# Design review: a minibinder for a Planctomycetota ribosome silencing factor

Target, ribosome silencing factor (possibly one domain of it): MPTMQQVSEIVDKVRTRLKDAESDGVYLKVVDERLDDDWLYIVVAPTRPGVRASDHARLMSRVERELRQQGDDKVLLVPAIED

Starting binder, 94 residues: RRRARIFRWAFRRLMRLIIEFFLDEAPEFPELIRLLRRVLDRFERGEDPEPEFRKVFERVRRKGGFDDELVEVFQYLIRKLRLLYRRIRRRARR

Predicted structure:
Amino acid sequence: MPTMQQVSEIVDKVRTRLKDAESDGVYLKVVDERLDDDWLYIVVAPTRPGVRASDHARLMSRVERELRQQGDDKVLLVPAIED
Amino acid sequence: RRRARIFRWAFRRLMRLIIEFFLDEAPEFPELIRLLRRVLDRFERGEDPEPEFRKVFERVRRKGGFDDELVEVFQYLIRKLRLLYRRIRRRARR
Repeated sequence: MPTMQQVSEIVDKVRTRLKDAESDGVYLKVVDERLDDDWLYIVVAPTRPGVRASDHARLMSRVERELRQQGDDKVLLVPAIED
Repeated sequence: RRRARIFRWAFRRLMRLIIEFFLDEAPEFPELIRLLRRVLDRFERGEDPEPEFRKVFERVRRKGGFDDELVEVFQYLIRKLRLLYRRIRRRARR
């Protein structure tokens, strides 16, 4: 079970990577996180209108892969699509 | 008892993202969008979506005509959905 400090560090890594992606024209931010059964769910949402679902999915895929390569392999990014 | 709710919540959101992804990237394949909607419909009815996952996966693989990056993103999303569904099933049996 990750500690609250470990969760905070992982979320900060995600925030940094999403901020860096703005230079590529993709505007996402972390809006929530939930820890359940050793898995960390990080909710990401567009910060501007017009963010394409394809760019949303591509960035999520890249961030998750990079986190897994660093050993953070129980993290899932989830889109904040409301119904 | 309510632990499966986060997996269902995540599954729904990822399914909606996948449907929007294909509307953006491959609108010329409406049968694929219909298959994806059936996956979500079966899931919402409590039915096993795995047969429909298999159909979607085979359809993407057989057709070709998708660039490699699109296929990689699609495979990533499908792997996540399968992982989430397995966790839902595991929790429902407890």

The target site combines a strand surface (W39, Y41, V43 and L76 to P79), a helix running from A53 to E64, and loops bearing R52, D37, E82 and D83. The binder meets it with helices 1 and 4.

Every structure and binding effect described here comes from computation, not measurement. Each round mutates the best design so far, called the reference.

## Round 1: L to Q at position 83

Binder L83, on helix 4, rests against target W39 and L76. Glutamine here is predicted to be harmless. It makes no lasting target contact, so the leucine's packing seems dispensable. The reference is unchanged.

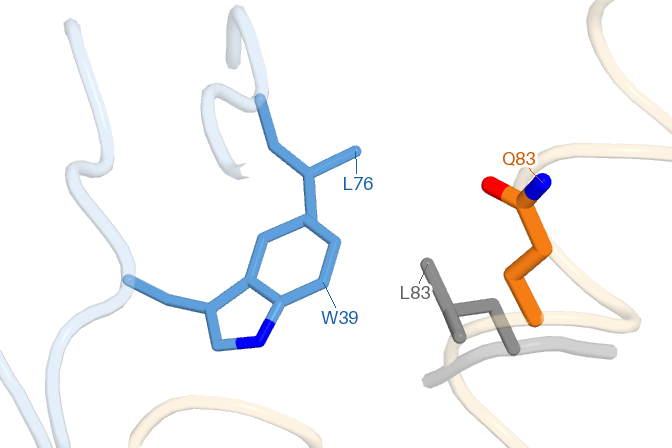
L to Q at position 83 beside target W39 and L76, with the old side chain gray, the new one orange and target residues blue. Dashes in these pictures mark polar contacts in a single prediction; the discussion ignores those that don't recur across predictions.

## Round 2: Y to T at position 76, K to Y at position 80

Binder Y76 lies along target M60, S61 and E64, hydrogen-bonding to E64. Binder K80 forms a salt bridge with E64 and a hydrogen bond to the target's L77 backbone. The pair of mutations is predicted to weaken binding and is dropped. Threonine only grazes S61, while the new tyrosine packs against E64 and L76 and bonds to target R68. Losing both polar links to E64 may explain the cost.

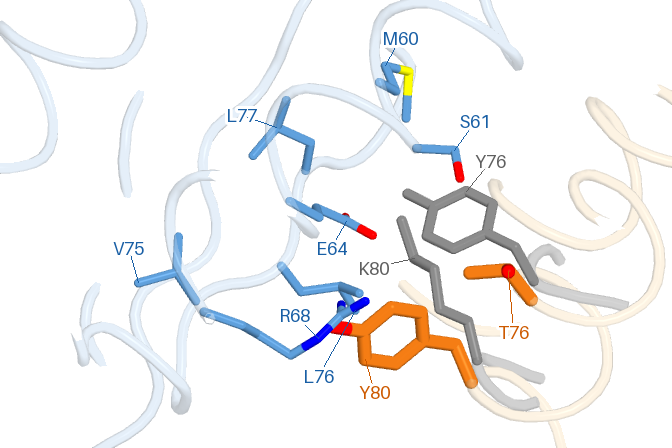
Y to T at position 76 and K to Y at position 80, near target M60, S61, E64, R68 and L77.

## Round 3: R to E at position 13, E to R at position 69

Binder R13 touches target P79, bonds to the I81 backbone and pairs with E82, while binder E69 pairs with target R58. Reversing both charges is predicted to be tolerated, and the reference stays. Both salt bridges vanish, suggesting that they contribute little, although E13 keeps the P79 and I81 contacts.

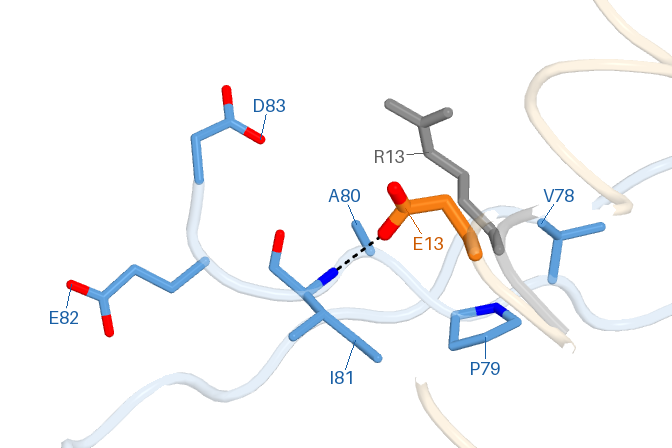
R to E at position 13, beside target P79, I81 and E82.

## Round 4: D to E at position 24, V to T at position 73

Binder D24 hydrogen-bonds to the target's A53 backbone, and binder V73 sits against target A57 and R58. Predicted affinity rises, making this the new reference. E24 adds a salt bridge to target R52 and hydrogen bonds to S54, while T73 packs much as valine did. Glutamate's longer reach is a plausible cause, though neither mutation is tested alone.

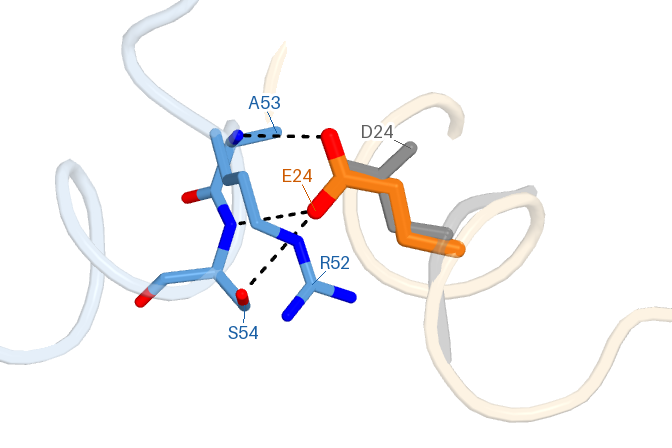
D to E at position 24, with target R52, A53 and S54.

## Round 5: L to W at position 17, T to D at position 73

Binder L17 nestles among target A53, H56, A57, M60 and P79, and binder T73 contacts A57 and R58. The variant is expected to be a much weaker binder and is discarded. W17 trades M60 for I81, and D73 gains a salt bridge to R58 but leaves A57. Binder positions 10 and 13 also lose packing, so the bulky indole may be displacing helix 1, though the aspartate could share the blame.

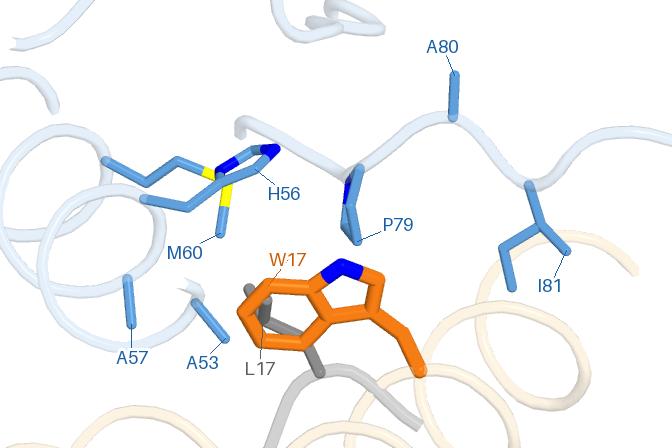
L to W at position 17, among target A53, H56, A57, M60, P79 and I81.

## Round 6: W to Y at position 9

Binder W9 covers target V43 and V78 on the strands. Tyrosine is predicted to be harmful, so tryptophan stays. Y9 leaves both valines and merely brushes target D83. The smaller, more polar ring probably covers this hydrophobic patch less well.

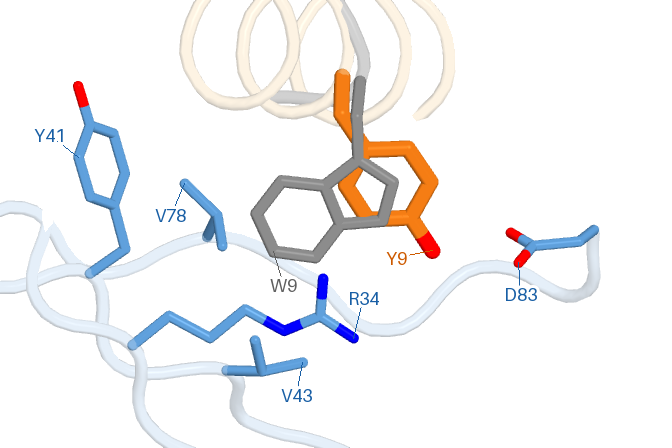
W to Y at position 9, near target V43, V78 and D83.

## Round 7: R to Y at position 16

In the current reference, binder R16 makes only glancing contact with target I81. Predicted affinity holds steady with tyrosine, which is not carried forward. The ring does pack against I81, apparently to little benefit.

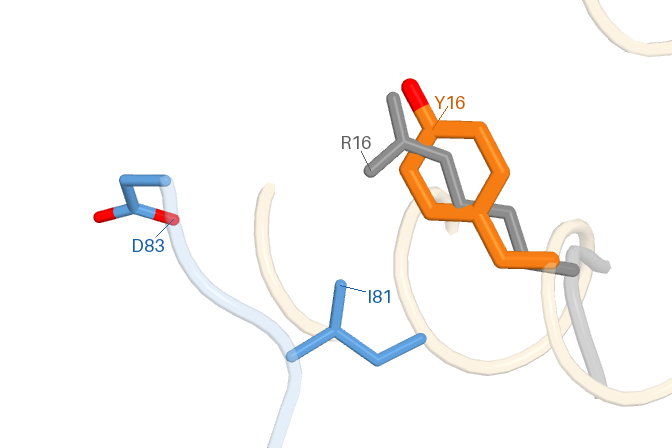
R to Y at position 16, with target I81 and D83.

## Round 8: A to S at position 10

Binder A10 sits against target V78. Serine is predicted to be highly damaging and is rejected. It still touches V78, but binder W9, L17 and F21 each lose a contact. A small polar side chain on a hydrophobic surface likely pays for shedding water without gaining a bonding partner.

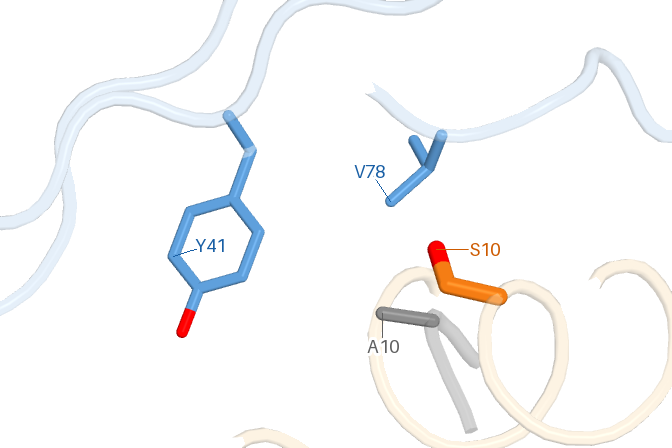
A to S at position 10, facing target Y41 and V78.

## Round 9: E to Q at position 25, R to H at position 91

Binder E25 pairs with target R52 and R58 and hydrogen-bonds to S54. At the site's other end, binder R91 pairs with target D36 and D37. Predicted affinity falls, and the reference is retained. Q25 only packs against S54, and H91 loses steady contact with the target. The missing salt bridges are the likely cause, but the two ends cannot be judged separately.

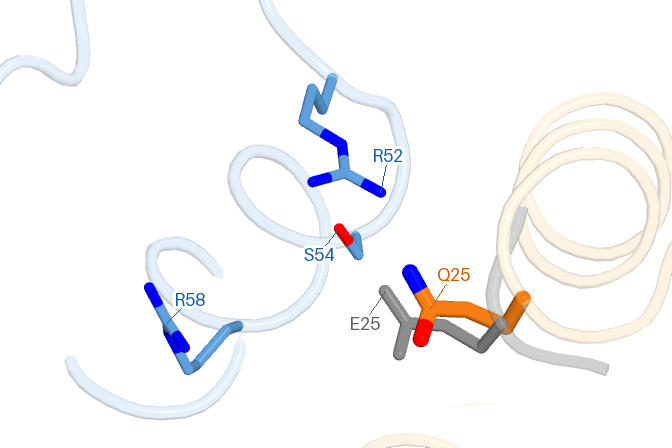
E to Q at position 25, near target R52, S54 and R58.

## Round 10: R to Q at position 13

By now binder R13 contacts only target P79. Glutamine is predicted to strengthen binding and joins the reference. It keeps P79 and restores the hydrogen bond to the target's I81 backbone, lost in round 4. A shorter polar side chain may fit this loop more easily.

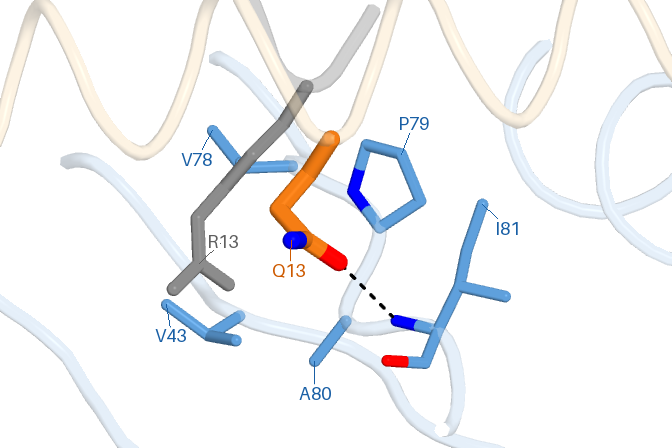
R to Q at position 13, alongside target P79, A80 and I81.

## Round 11: F to N at position 21

Binder F21 leans on target S54. With asparagine, the design is expected to be a weaker binder, so phenylalanine remains. N21 touches both A53 and S54, and the contacts alone do not explain the decline. Asparagine's smaller nonpolar surface or poorer helix-forming tendency may matter.

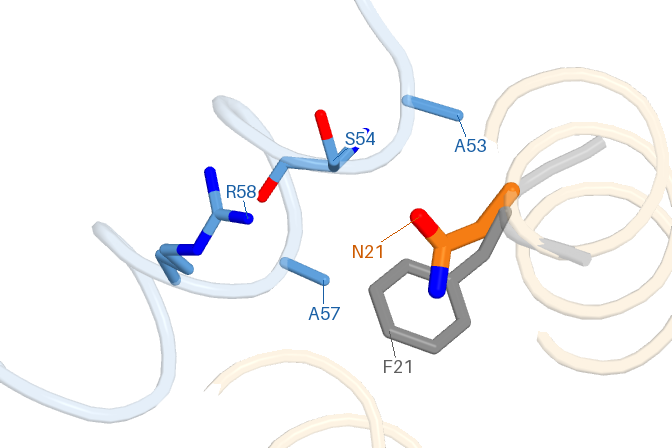
F to N at position 21, by target A53, S54 and A57.

## Round 12: A to Y at position 10

Binder A10 still touches only target V78. Tyrosine is predicted to be advantageous and enters the reference. Its ring spans target Y41, V43 and V78. Set beside the serine result, this suggests that the position rewards nonpolar surface and has room for an aromatic ring.

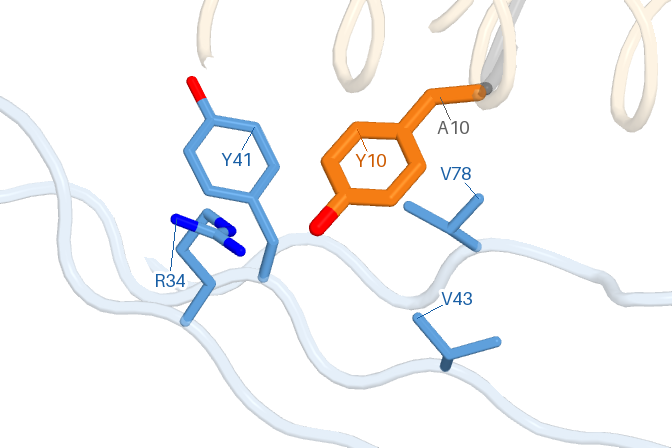
A to Y at position 10, against target Y41, V43 and V78.

## Round 13: E to K at position 20, E to D at position 25

Binder E20 just skims target A53 and I81, while binder E25 engages R52, R58 and S54. Together the mutations are predicted to be helpful, and both are carried forward. K20 packs against A53 and hydrogen-bonds to the target's V51 backbone, a bond that an ammonium group can donate and a carboxylate cannot. D25 keeps R52 and S54 but gives up R58, and binder E24 loses its R52 salt bridge. This round alone cannot apportion the gain.

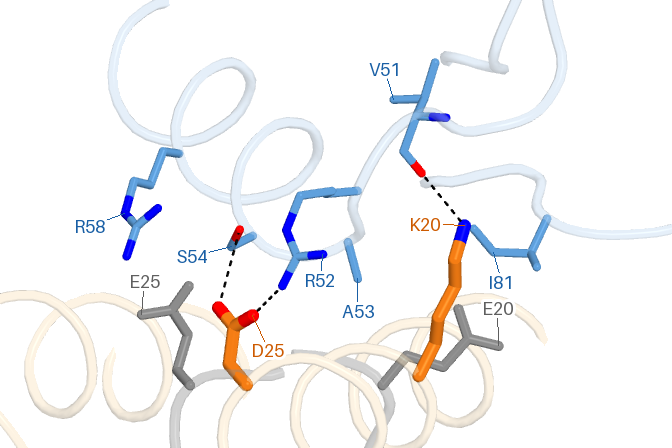
E to K at position 20 and E to D at position 25, with target V51, R52, A53, S54 and R58.

## Round 14: T to W at position 73, Y to W at position 76

Binder T73 lightly touches target A57 and R58. Binder Y76 packs along M60, S61 and E64 and hydrogen-bonds to the last two. The double tryptophan is predicted to weaken binding sharply and is set aside. W73 contacts A57, while W76 keeps only its packing against S61. Contacts shift as far away as helix 1, suggesting that the added bulk reseats the binder.

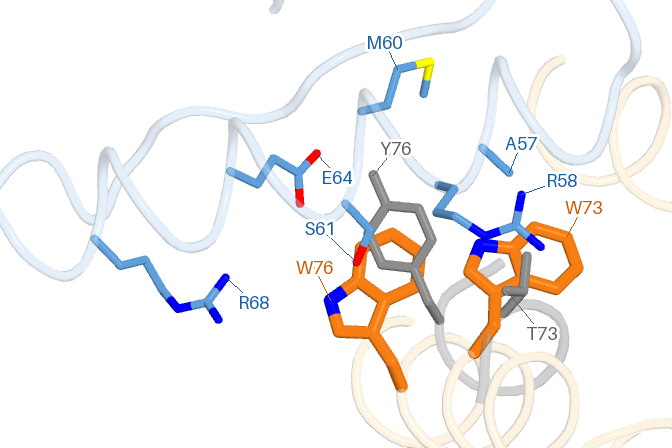
T to W at position 73 and Y to W at position 76, near target A57, M60, S61 and E64.

## Round 15: R to K at position 16, K to R at position 20

Binder R16 now packs against target I81 and pairs with E82 and D83, while binder K20 contacts V51 and A53. The exchange is predicted to be harmless, and the reference stands. K16 retains I81 and D83, and R20 moves over to I81. The V51 hydrogen bond therefore looks replaceable, at least with both positive charges preserved.

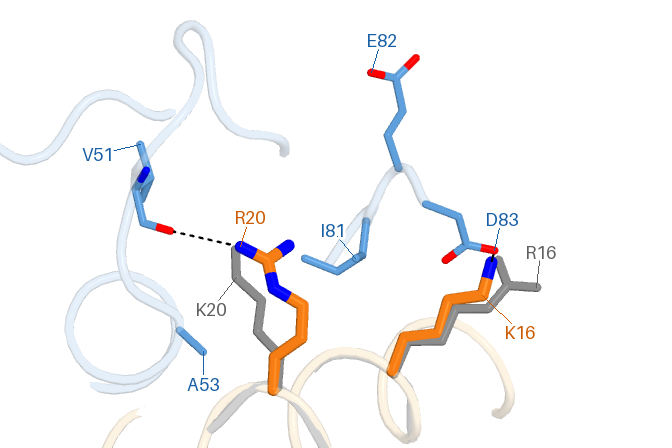
R to K at position 16 and K to R at position 20, near target V51, A53, I81, E82 and D83.

## Round 16: K to E at position 80

Binder K80 links target E64 and the L77 backbone. Predicted affinity falls steeply with glutamate, so lysine is kept. E80 loses both interactions and puts a negative charge beside E64. Repulsion probably compounds the loss, and this single mutation supports the reading of round 2.

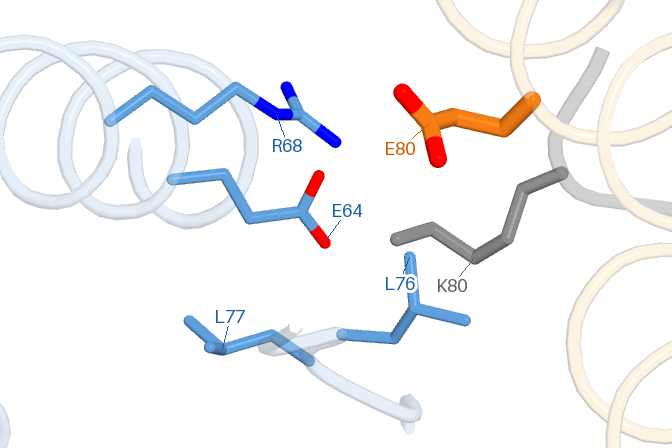
K to E at position 80, next to target E64 and L77.

## Round 17: D to E at position 25, R to T at position 59

Binder D25 pairs with target R52 and bonds to S54, whereas binder R59, on helix 3, has no lasting target contact. The combination is predicted to be tolerated but does not replace the reference. E25 preserves both interactions, and T59 likewise stays clear of the target.

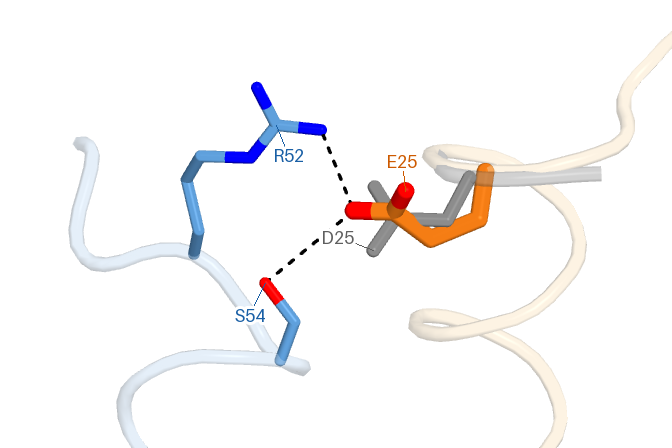
D to E at position 25, with target R52 and S54.

## Round 18: D to E at position 25

Here binder D25, with its links to target R52 and S54, is mutated alone. Predicted affinity is essentially unchanged, and the reference keeps aspartate. E25 bonds to S54 but lacks the R52 salt bridge this time. Either acid appears to serve, which points to K20 as the source of the gain in round 13.

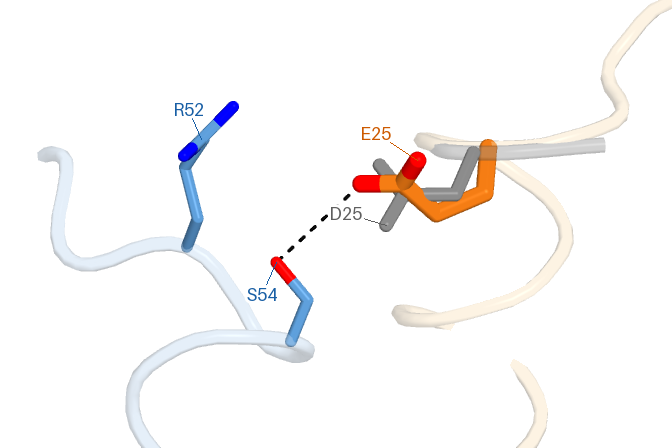
D to E at position 25, beside target R52 and S54.

## The final design and what this target wants

The best design is the reference from round 13: RRRARIFRWYFRQLMRLIIKFFLEDAPEFPELIRLLRRVLDRFERGEDPEPEFRKVFERVRRKGGFDDELVETFQYLIRKLRLLYRRIRRRARR

It carries Y10, Q13, K20, E24, D25 and T73. It is expected to be a much stronger binder than the start, and its interface is modelled with confidence.

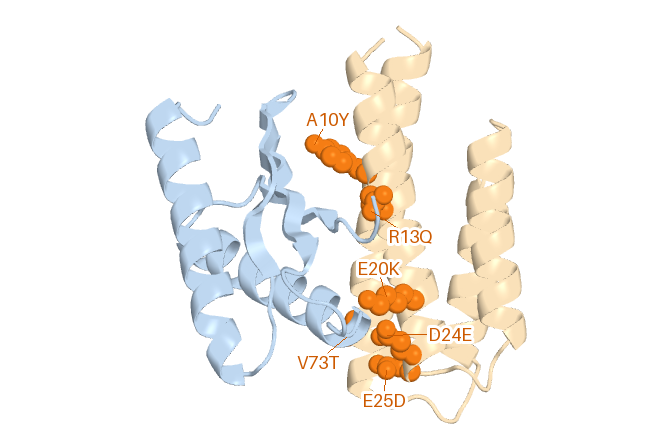
The final complex, with the target pale blue, the binder pale orange and side chains that differ from the start as orange spheres.

The predictions favor large aromatics over the target's strands, with binder W9 and Y10 covering Y41, V43 and V78. Along the rest of helix 1, they favor Q13 bonding to the target's I81 backbone, a base at position 20, F21 against target A53 and S54, and acids at 24 and 25 facing R52 and S54. On helix 4, they favor K80 opposite target E64. Binder L17 and Y76 also look worth keeping, although both are only mutated in pairs. Positions 16, 69 and 83 appear permissive.

The predictions argue against tyrosine at binder position 9, serine at 10, asparagine at 21 and an acid at 80. With less certainty, they also disfavor tryptophan at 17, 73 and 76, all facing the target's helix, and removing the charges at 25 and 91 together.